# Editing a nanobody against a Xenorhabdus plasmid stabilization protein

The target is a plasmid stabilization protein from Xenorhabdus, possibly just one domain of it. The binder is a 122-residue nanobody (VHH), numbered sequentially rather than by an antibody scheme.

Target sequence: MPDILIKYTETFRHSLREITSFLRAKELEPLPIIHKALDEFEHKVKFSPTCCQISPELAKLGVTSYRECNTHNGYRMIYSIDSYESSDVVIAHVILHQRQDIQALLFDRVITY

Starting nanobody: QVQLQESGGGLVQAGGSLRLSCAAAGRIPSTSTMGWFRQAPGKEREFVGTMLLLIDDTYYADSVKGRFIISRDNAKNTVYLQMNSLKPEDTAVYYCAAGPLYPGEVGDNTYWGQGTQVTVSS

In silico complex, binder last:
Amino acid sequence: MPDILIKYTETFRHSLREITSFLRAKELEPLPIIHKALDEFEHKVKFSPTCCQISPELAKLGVTSYRECNTHNGYRMIYSIDSYESSDVVIAHVILHQRQDIQALLFDRVITY
Amino acid sequence: QVQLQESGGGLVQAGGSLRLSCAAAGRIPSTSTMGWFRQAPGKEREFVGTMLLLIDDTYYADSVKGRFIISRDNAKNTVYLQMNSLKPEDTAVYYCAAGPLYPGEVGDNTYWGQGTQVTVSS
């Protein structure tokens, strides 16, 4: 069985905290919702790191190094794959609700760092 | 395989405090939760609180909210339950757990500790 390591960036953690704050403002308990999204993401990328599409929004800008996992409960996780010797590392960069503008989020984070 | 070991239980007077520790051996994914359940004699296991390790976000049962605080030590792979303003009704065996933990539901890959007794006297 391939040994896929998944790492989560600080940008991902920040975006996840924003989602939990939003859900609490809507009087929803975040943890069951978020855990389902994270479980689906990890299952998919551990099965195959390339199973999710290349991010369509970033591809329009000429960037094809990022992929997008869309979970059944409405979350979008943007990740890249860093291949290295005998293993792949999946790097999760941001989580968004389906209606959030990914270009603005990634542009802000990438440009300022 | 994950192994969990609780410590810090004991006898305490009502209004007092205790701090439970849960040391984990083995790898716990950062997307897991770690948390606490309790079981009083003759009662069903009751959710106490949980923490999503990825962002340290916490959730507590209403019966303990404001009195109990979950924290962790990243360097030591250890989660704590600080129990303040203890009441006799908090008397139970307290179990540490790791996995997807939330009220009324425990995930398929949940690991459990052996339990530690907390007794709160009047």

The site is mostly helical. One stretch of the target supplies F12, R13, L16, R17, T20 and R24, and another supplies L31, P32, I34, H35, L38 and E42, with Y8 on a strand and E29 in a loop. All structures and binding outcomes here are computed, and none has been checked by experiment.

Each candidate is made from the running best, initially the starting nanobody. Edited positions always belong to the binder: 30–33 are in CDR1, 50–59 in CDR2 and 100–109 in CDR3.

## L52Y, I55E and P100Y

Binder L52 rests on target L31, I55 lies against target R13, L16 and R17, and P100 grazes target H35. For binding to the target, these edits are predicted to be very harmful. No reliable pose emerges, so there are no new contacts to read. Putting a charge beside target L16 may be costly despite the nearby arginines, and the tyrosines may crowd the interface.

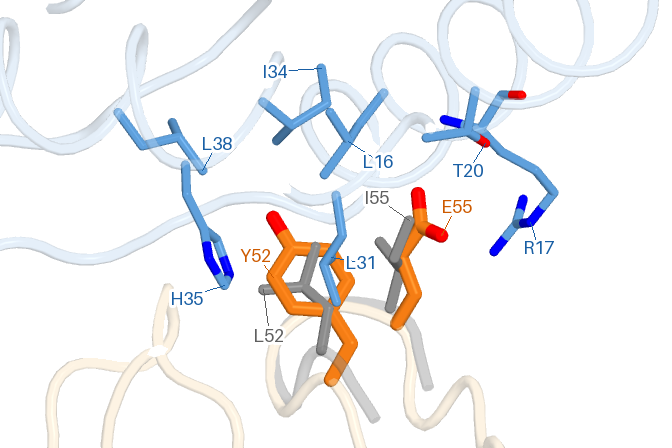
I55E and L52Y near target L16, R17 and L31, with old side chains gray, new ones orange and target residues blue. Dashes in these pictures mark polar contacts in a single prediction; a bond that most other predictions lack is treated as absent in the text.

## S30A, T50H and L54V

Binder S30 and T50 only brush target Y8 and L31, respectively. L54 nestles among target Y8, F12, R13, L16 and L38, with a backbone hydrogen bond to R13. Following these edits, the target is expected to be bound far worse than by the running best. A30 changes little and H50 leans on L31, but V54 retains only Y8 and the backbone bond. Valine is probably too short to fill this hydrophobic pocket.

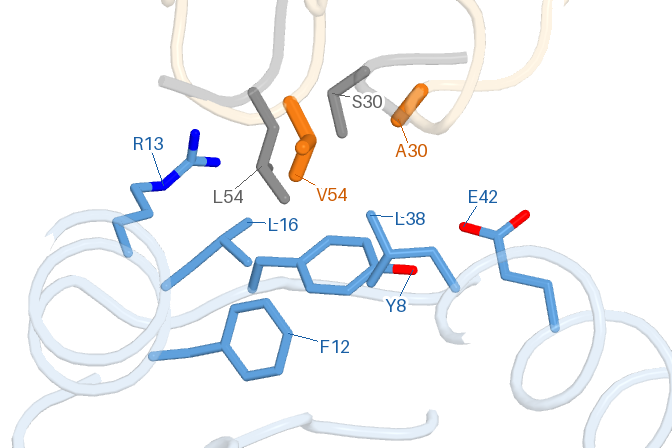
L54V and S30A with target Y8, F12, R13, L16 and L38.

## T31W, L52D and P100S

Binder T31 touches target Y8, L38 and E42, hydrogen bonding to E42 and, through the backbone, to H35. L52 meets target L31, and P100 skims H35. The model's output is severely impaired binding. W31 holds only E42, D52 leaves L31 and scarcely reaches L16, and S100 still skims H35. Binder T33 gains H35, but T58 and Y59 lose target R24 and E29. A bulky ring and a carboxylate in a greasy patch are both plausible causes.

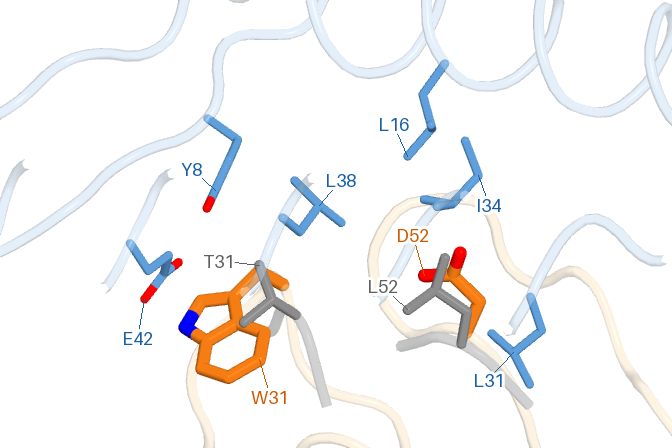
T31W and L52D with target Y8, L31, L38 and E42.

## T31S and Y102F

Binder T31 sits by target Y8, H35, L38 and E42, while Y102 touches only target P32. For binding, this pair is predicted to be beneficial, and it becomes the running best. S31 keeps Y8 and the E42 hydrogen bond, and F102 spreads across target L31, P32 and H35. Binder Y59 also gains P32, and framework K65 forms a salt bridge with target E29. Broader ring contact may help, though neither edit is tested alone.

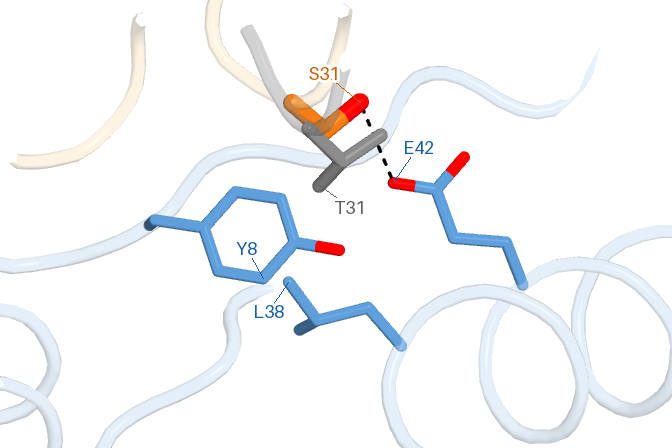
T31S beside target Y8, L38 and E42.

## S30T, L52H and L54V

Binder S30 brushes target Y8 and R13, L52 now contacts target L31 and L38, and L54 fills its pocket by F12 and L16. After these edits, the target is predicted to be bound far worse than by the running best. The model cannot place the binder with confidence. Shortening L54 is again a suspect, as is a polar histidine between the target's leucines.

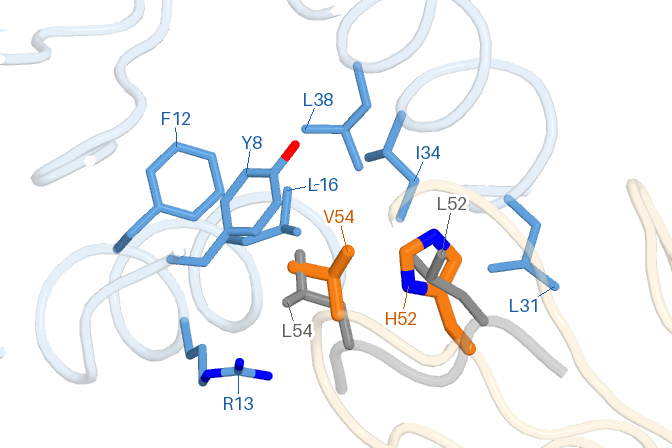
L54V and L52H with target F12, L16, L31 and L38.

## S30D, Y59M and N109S

Binder S30 lies at the fringe of target Y8 and R13, Y59 covers target E29, L31 and P32, and N109 has no lasting contact. The model gives improved binding, so all three edits carry forward. D30 forms a salt bridge with R13, M59 keeps the tyrosine's partners, and S109 stays off the target. Binder L54 and P100 settle against target L38 and H35, respectively. The charge pair and a more pliable side chain at 59 could both contribute.

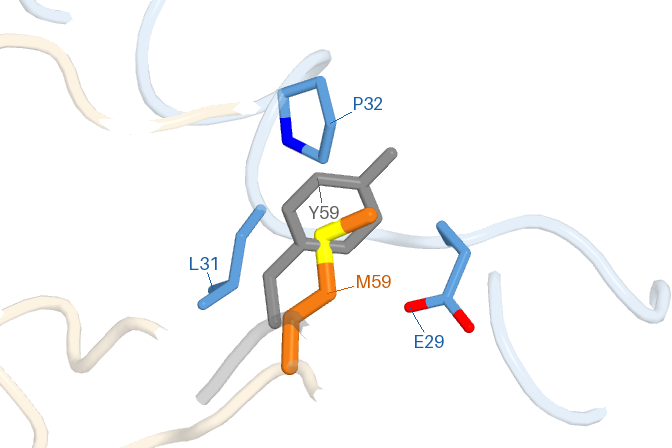
Y59M against target E29, L31 and P32.

## L52F and F102P

Binder L52 touches target L31 and L38, and F102 spans target L31, P32 and H35. For binding, these edits are predicted to be roughly inconsequential, and the running best stays. F52 adds target I34, while P102 keeps only H35. Binder P100 and L101 make backbone hydrogen bonds to H35 and P103 takes up L31, but S31 loses Y8 and L54 loses L38. The gains and losses appear to cancel.

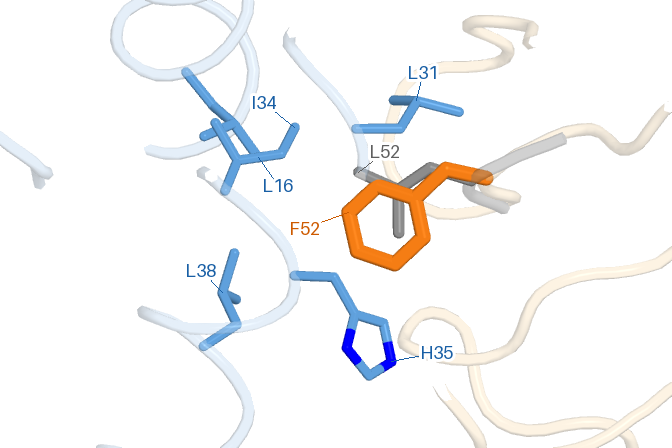
L52F among target L31, I34 and L38.

## T50F, L54W and F102H

Binder T50 is marginally in touch with target L31, L54 occupies the pocket around target F12, and F102 covers L31, P32 and H35. Following these edits, the target is expected to be bound far worse than by the running best. No trustworthy pose results. Tryptophan may overfill a pocket that valine underfills, although the other edits could share the blame.

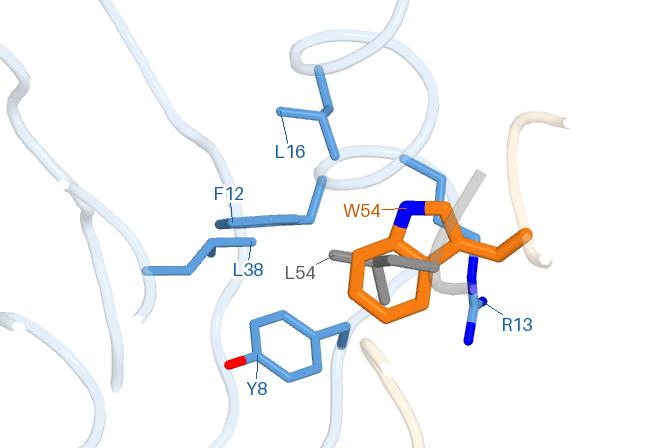
L54W with target Y8, F12, R13, L16 and L38.

## L52Y, I55Q and P100N

Binder L52 contacts target L31 and L38, I55 contacts R13, L16 and R17, and P100 contacts H35. The model reports greatly impaired binding. Y52 trades L38 for I34, and N100 stays on H35. Q55 loses R13 but hydrogen bonds to target T20 and the R17 backbone. Binder L54 and M59 lose target L38 and L31, respectively. The new hydrogen bonds apparently do not repay the lost nonpolar contact.

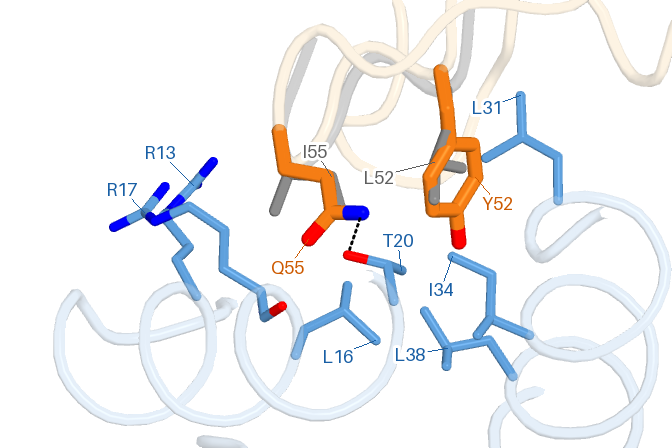
I55Q and L52Y with target R17, T20, L31 and I34.

## D30L, I55K and D57E

Binder D30 pairs with target R13, I55 lies along R13, L16 and R17, and D57 pairs with target R24 while touching L31. For binding, this set is predicted to be very harmful. The complex has no dependable pose. Electrostatics suggests why: leucine cannot form a salt bridge, and lysine brings positive charge toward the target's arginines.

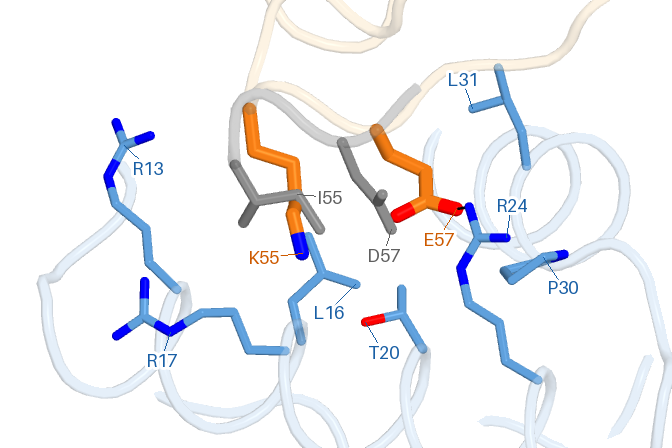
D57E and I55K near target R13, R17 and R24.

## S32G, T33H and T50L

Binder S32 makes no stable contact, T33 grazes target H35, and T50 grazes target L31. With these edits, the target is predicted to be bound better than by the running best, and this candidate takes over. H33 rests against H35, and binder E105 now touches and hydrogen bonds to that histidine too. G32 and L50 add no real contact, while L54 loses L38 and P100 loses H35. Fuller engagement of H35 is a plausible source of the gain.

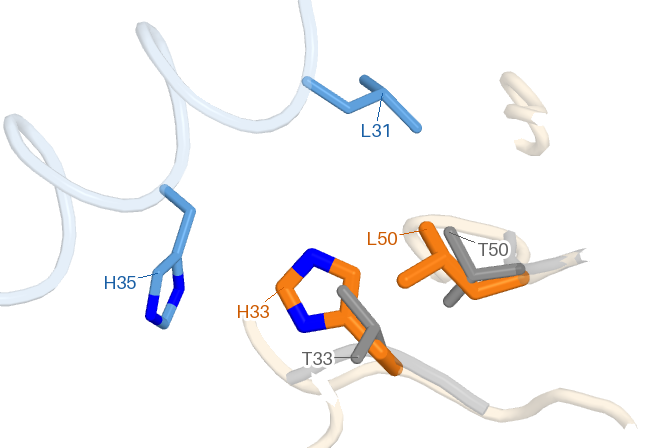
T33H and T50L beside target H35 and L31.

## S31E and D57N

Binder S31 touches target Y8 and hydrogen bonds to E42, while D57 forms the salt bridge with target R24. The model's verdict is heavily impaired binding, without a credible pose. Glutamate at 31 would likely repel E42, and asparagine at 57 gives up the charge that complements R24.

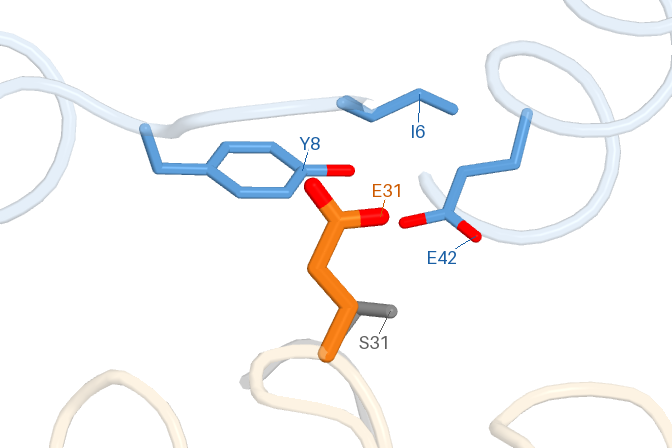
S31E near target I6, Y8 and E42, with the variant laid onto the earlier design's pose.

## S31P, D57E and T58V

Binder S31 hydrogen bonds to target E42, D57 pairs with target R24, and T58 makes a backbone hydrogen bond to R24. For binding, these edits are predicted to be harmful. E57 keeps the salt bridge and adds target T20 and P30, and V58 keeps the backbone bond. P31 touches L38 and E42 but loses Y8 and the hydrogen bond, so the missing hydroxyl may be the main cost.

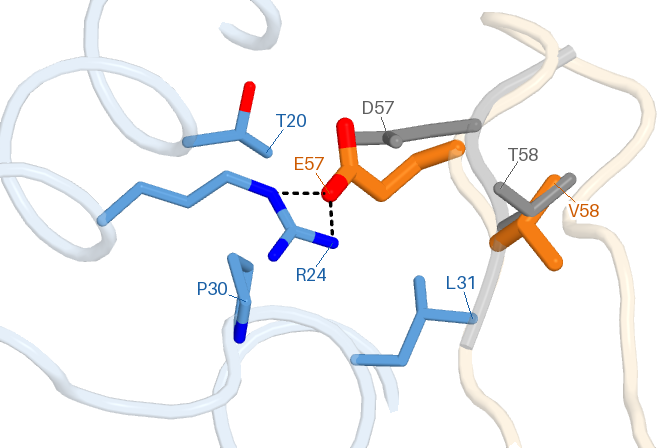
D57E and T58V with target T20, R24, P30 and L31.

## D30N, L52I and F102Y

Binder D30 pairs with target R13, L52 touches target L31, and F102 covers L31, P32 and H35. Following these edits, the target is expected to be bound far worse than by the running best. N30 turns to target Y8 and the I6 backbone, I52 keeps L31, and Y102 holds only P32. Binder L54 regains L38, but K65 loses its salt bridge and E105 lies less closely on H35. Several small losses may add up.

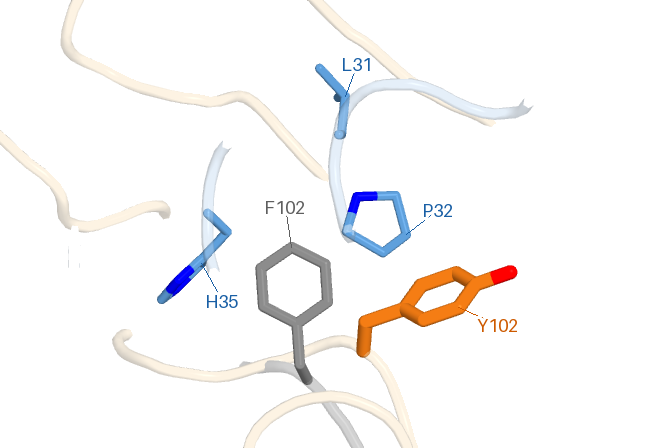
F102Y with target L31, P32 and H35.

## I55N and D57Y

Binder I55 lies against target R13, L16 and R17, and D57 pairs with target R24. The model returns sharply impaired binding. N55 retains only L16. Y57 hydrogen bonds to R24 and touches target P30 and L31, but offers no charge. Although L54 regains L38, binder T58 and K65 lose their links to R24 and E29. Weaker anchoring along this edge probably compounds the loss at 55.

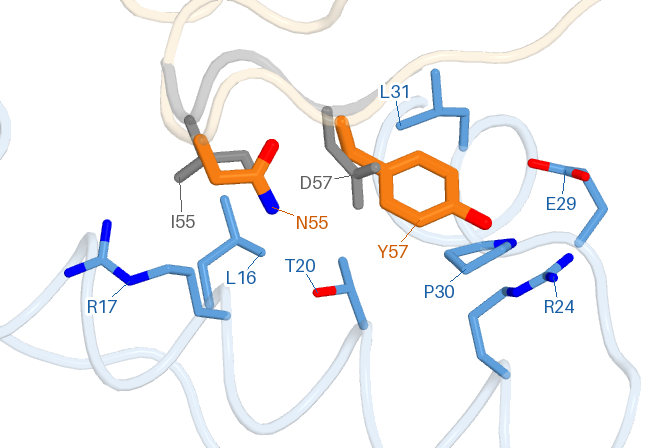
D57Y and I55N with target L16, R17, R24 and P30.

## D30S, H33T and F102Y

These edits restore starting residues where binder D30 pairs with target R13, H33 meets H35, and F102 spans L31, P32 and H35. For binding, they are predicted to make little difference, and the running best is kept. S30 loses the salt bridge and T33 leaves H35, while Y102 this time keeps all the phenylalanine's partners. The contacts do not explain the tie, but it suggests that none of D30, H33 and F102 is essential.

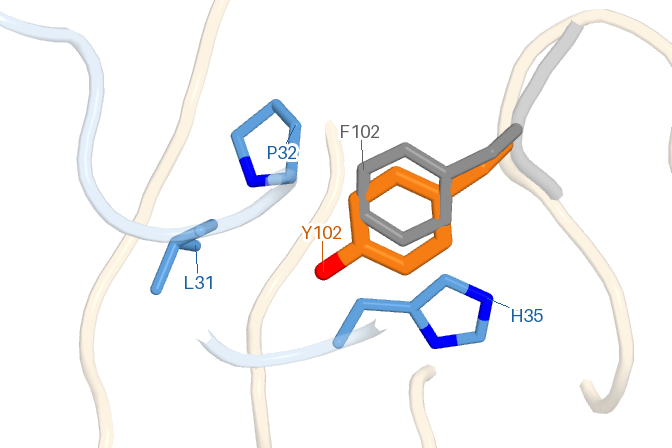
F102Y shown against target L31, P32 and H35.

## D30Q, L50K and I55F

Binder D30 pairs with target R13, L50 skims target L31, and I55 contacts R13, L16 and R17. After these edits, the target is predicted to be bound far worse than by the running best. Q30 still hydrogen bonds to R13, K50 remains marginal, F55 trades R13 for T20, and H33 loses H35. Hydrophobicity alone may not suffice at 55, and a lysine near L31 could also hurt.

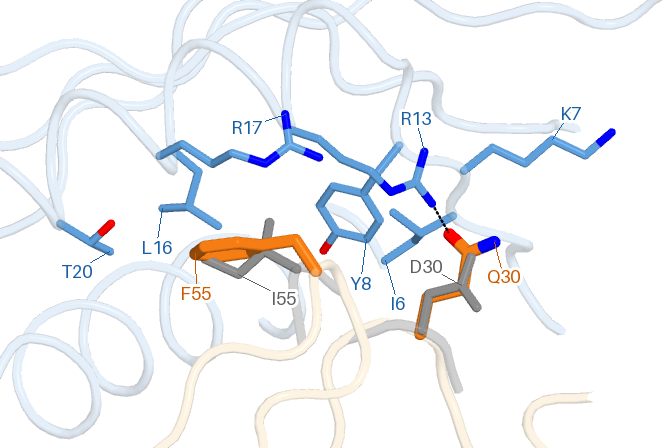
I55F and D30Q with target R13, L16, R17 and T20.

## T58W and M59H

Binder T58 makes its backbone hydrogen bond to target R24, and M59 rests on target L31 and P32. The model indicates impaired binding. W58 keeps the bond and leans on R24, while H59 adds E29. Contacts alone do not account for the decline, though histidine may suit this nonpolar patch less well than methionine.

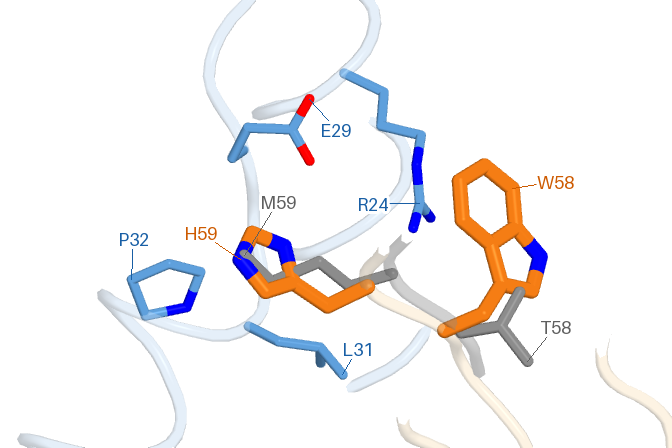
M59H and T58W with target R24, E29, L31 and P32.

## D30S, G32S and M59Y

Binder D30 pairs with target R13, G32 has no persistent contact, and M59 touches target L31 and P32. For binding, these reversions are predicted to be harmful. S30 loses the salt bridge, S32 stays off the target, and Y59 adds E29. Since D30S also appears in a tie, glycine's backbone freedom or methionine's flexibility may matter more here.

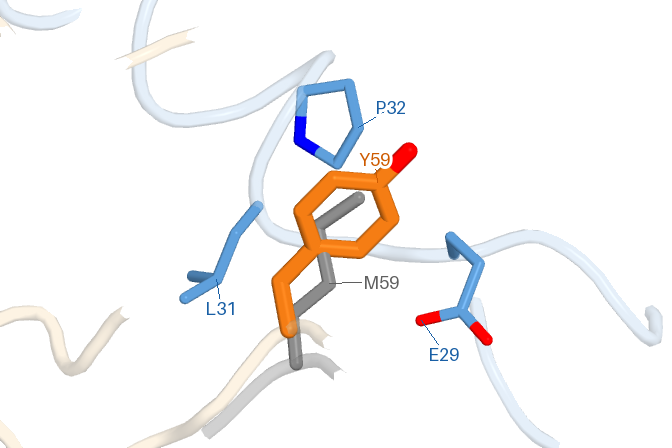
M59Y beside target E29, L31 and P32.

## The resulting design

The overall best carries S30D, T31S, S32G, T33H, T50L, Y59M, Y102F and N109S. It has a confidently modelled interface and is predicted to bind far better than the starting nanobody.

Final sequence: QVQLQESGGGLVQAGGSLRLSCAAAGRIPDSGHMGWFRQAPGKEREFVGLMLLLIDDTMYADSVKGRFIISRDNAKNTVYLQMNSLKPEDTAVYYCAAGPLFPGEVGDSTYWGQGTQVTVSS

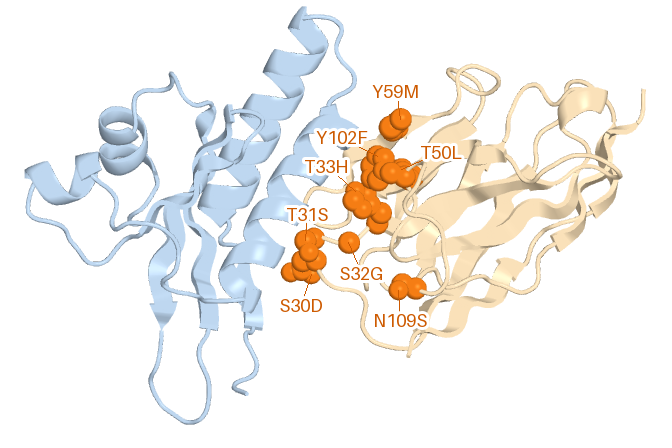
The whole final complex, with the target pale blue, the binder pale orange and side chains that differ from the start as orange spheres.

## What this target wants

The predictions favor an aliphatic center in CDR2: leucine at binder 54 for the pocket of target Y8, F12, R13 and L16, and isoleucine at 55 against R13, L16 and R17. Every candidate changing either fares far worse, though always alongside other edits. Around target L31 and P32, they favor leucine at binder 52, methionine at 59 and an aromatic ring at 102, with F52 and P102 tolerated as a pair.

At the rim, the predictions favor a small hydroxyl side chain at binder 31 for target E42, aspartate at 57 and the backbone of 58 for R24, and K65 opposite E29. Binder H33 and E105 engage target H35 and D30 pairs with R13, although D30 and H33 appear replaceable.

They argue against resizing 54, putting polar or charged side chains at 52 or 55, neutralizing 57, and placing bulk or negative charge at 31. Extra contacts alone are a poor guide, since several candidates gain them and are still predicted to bind worse.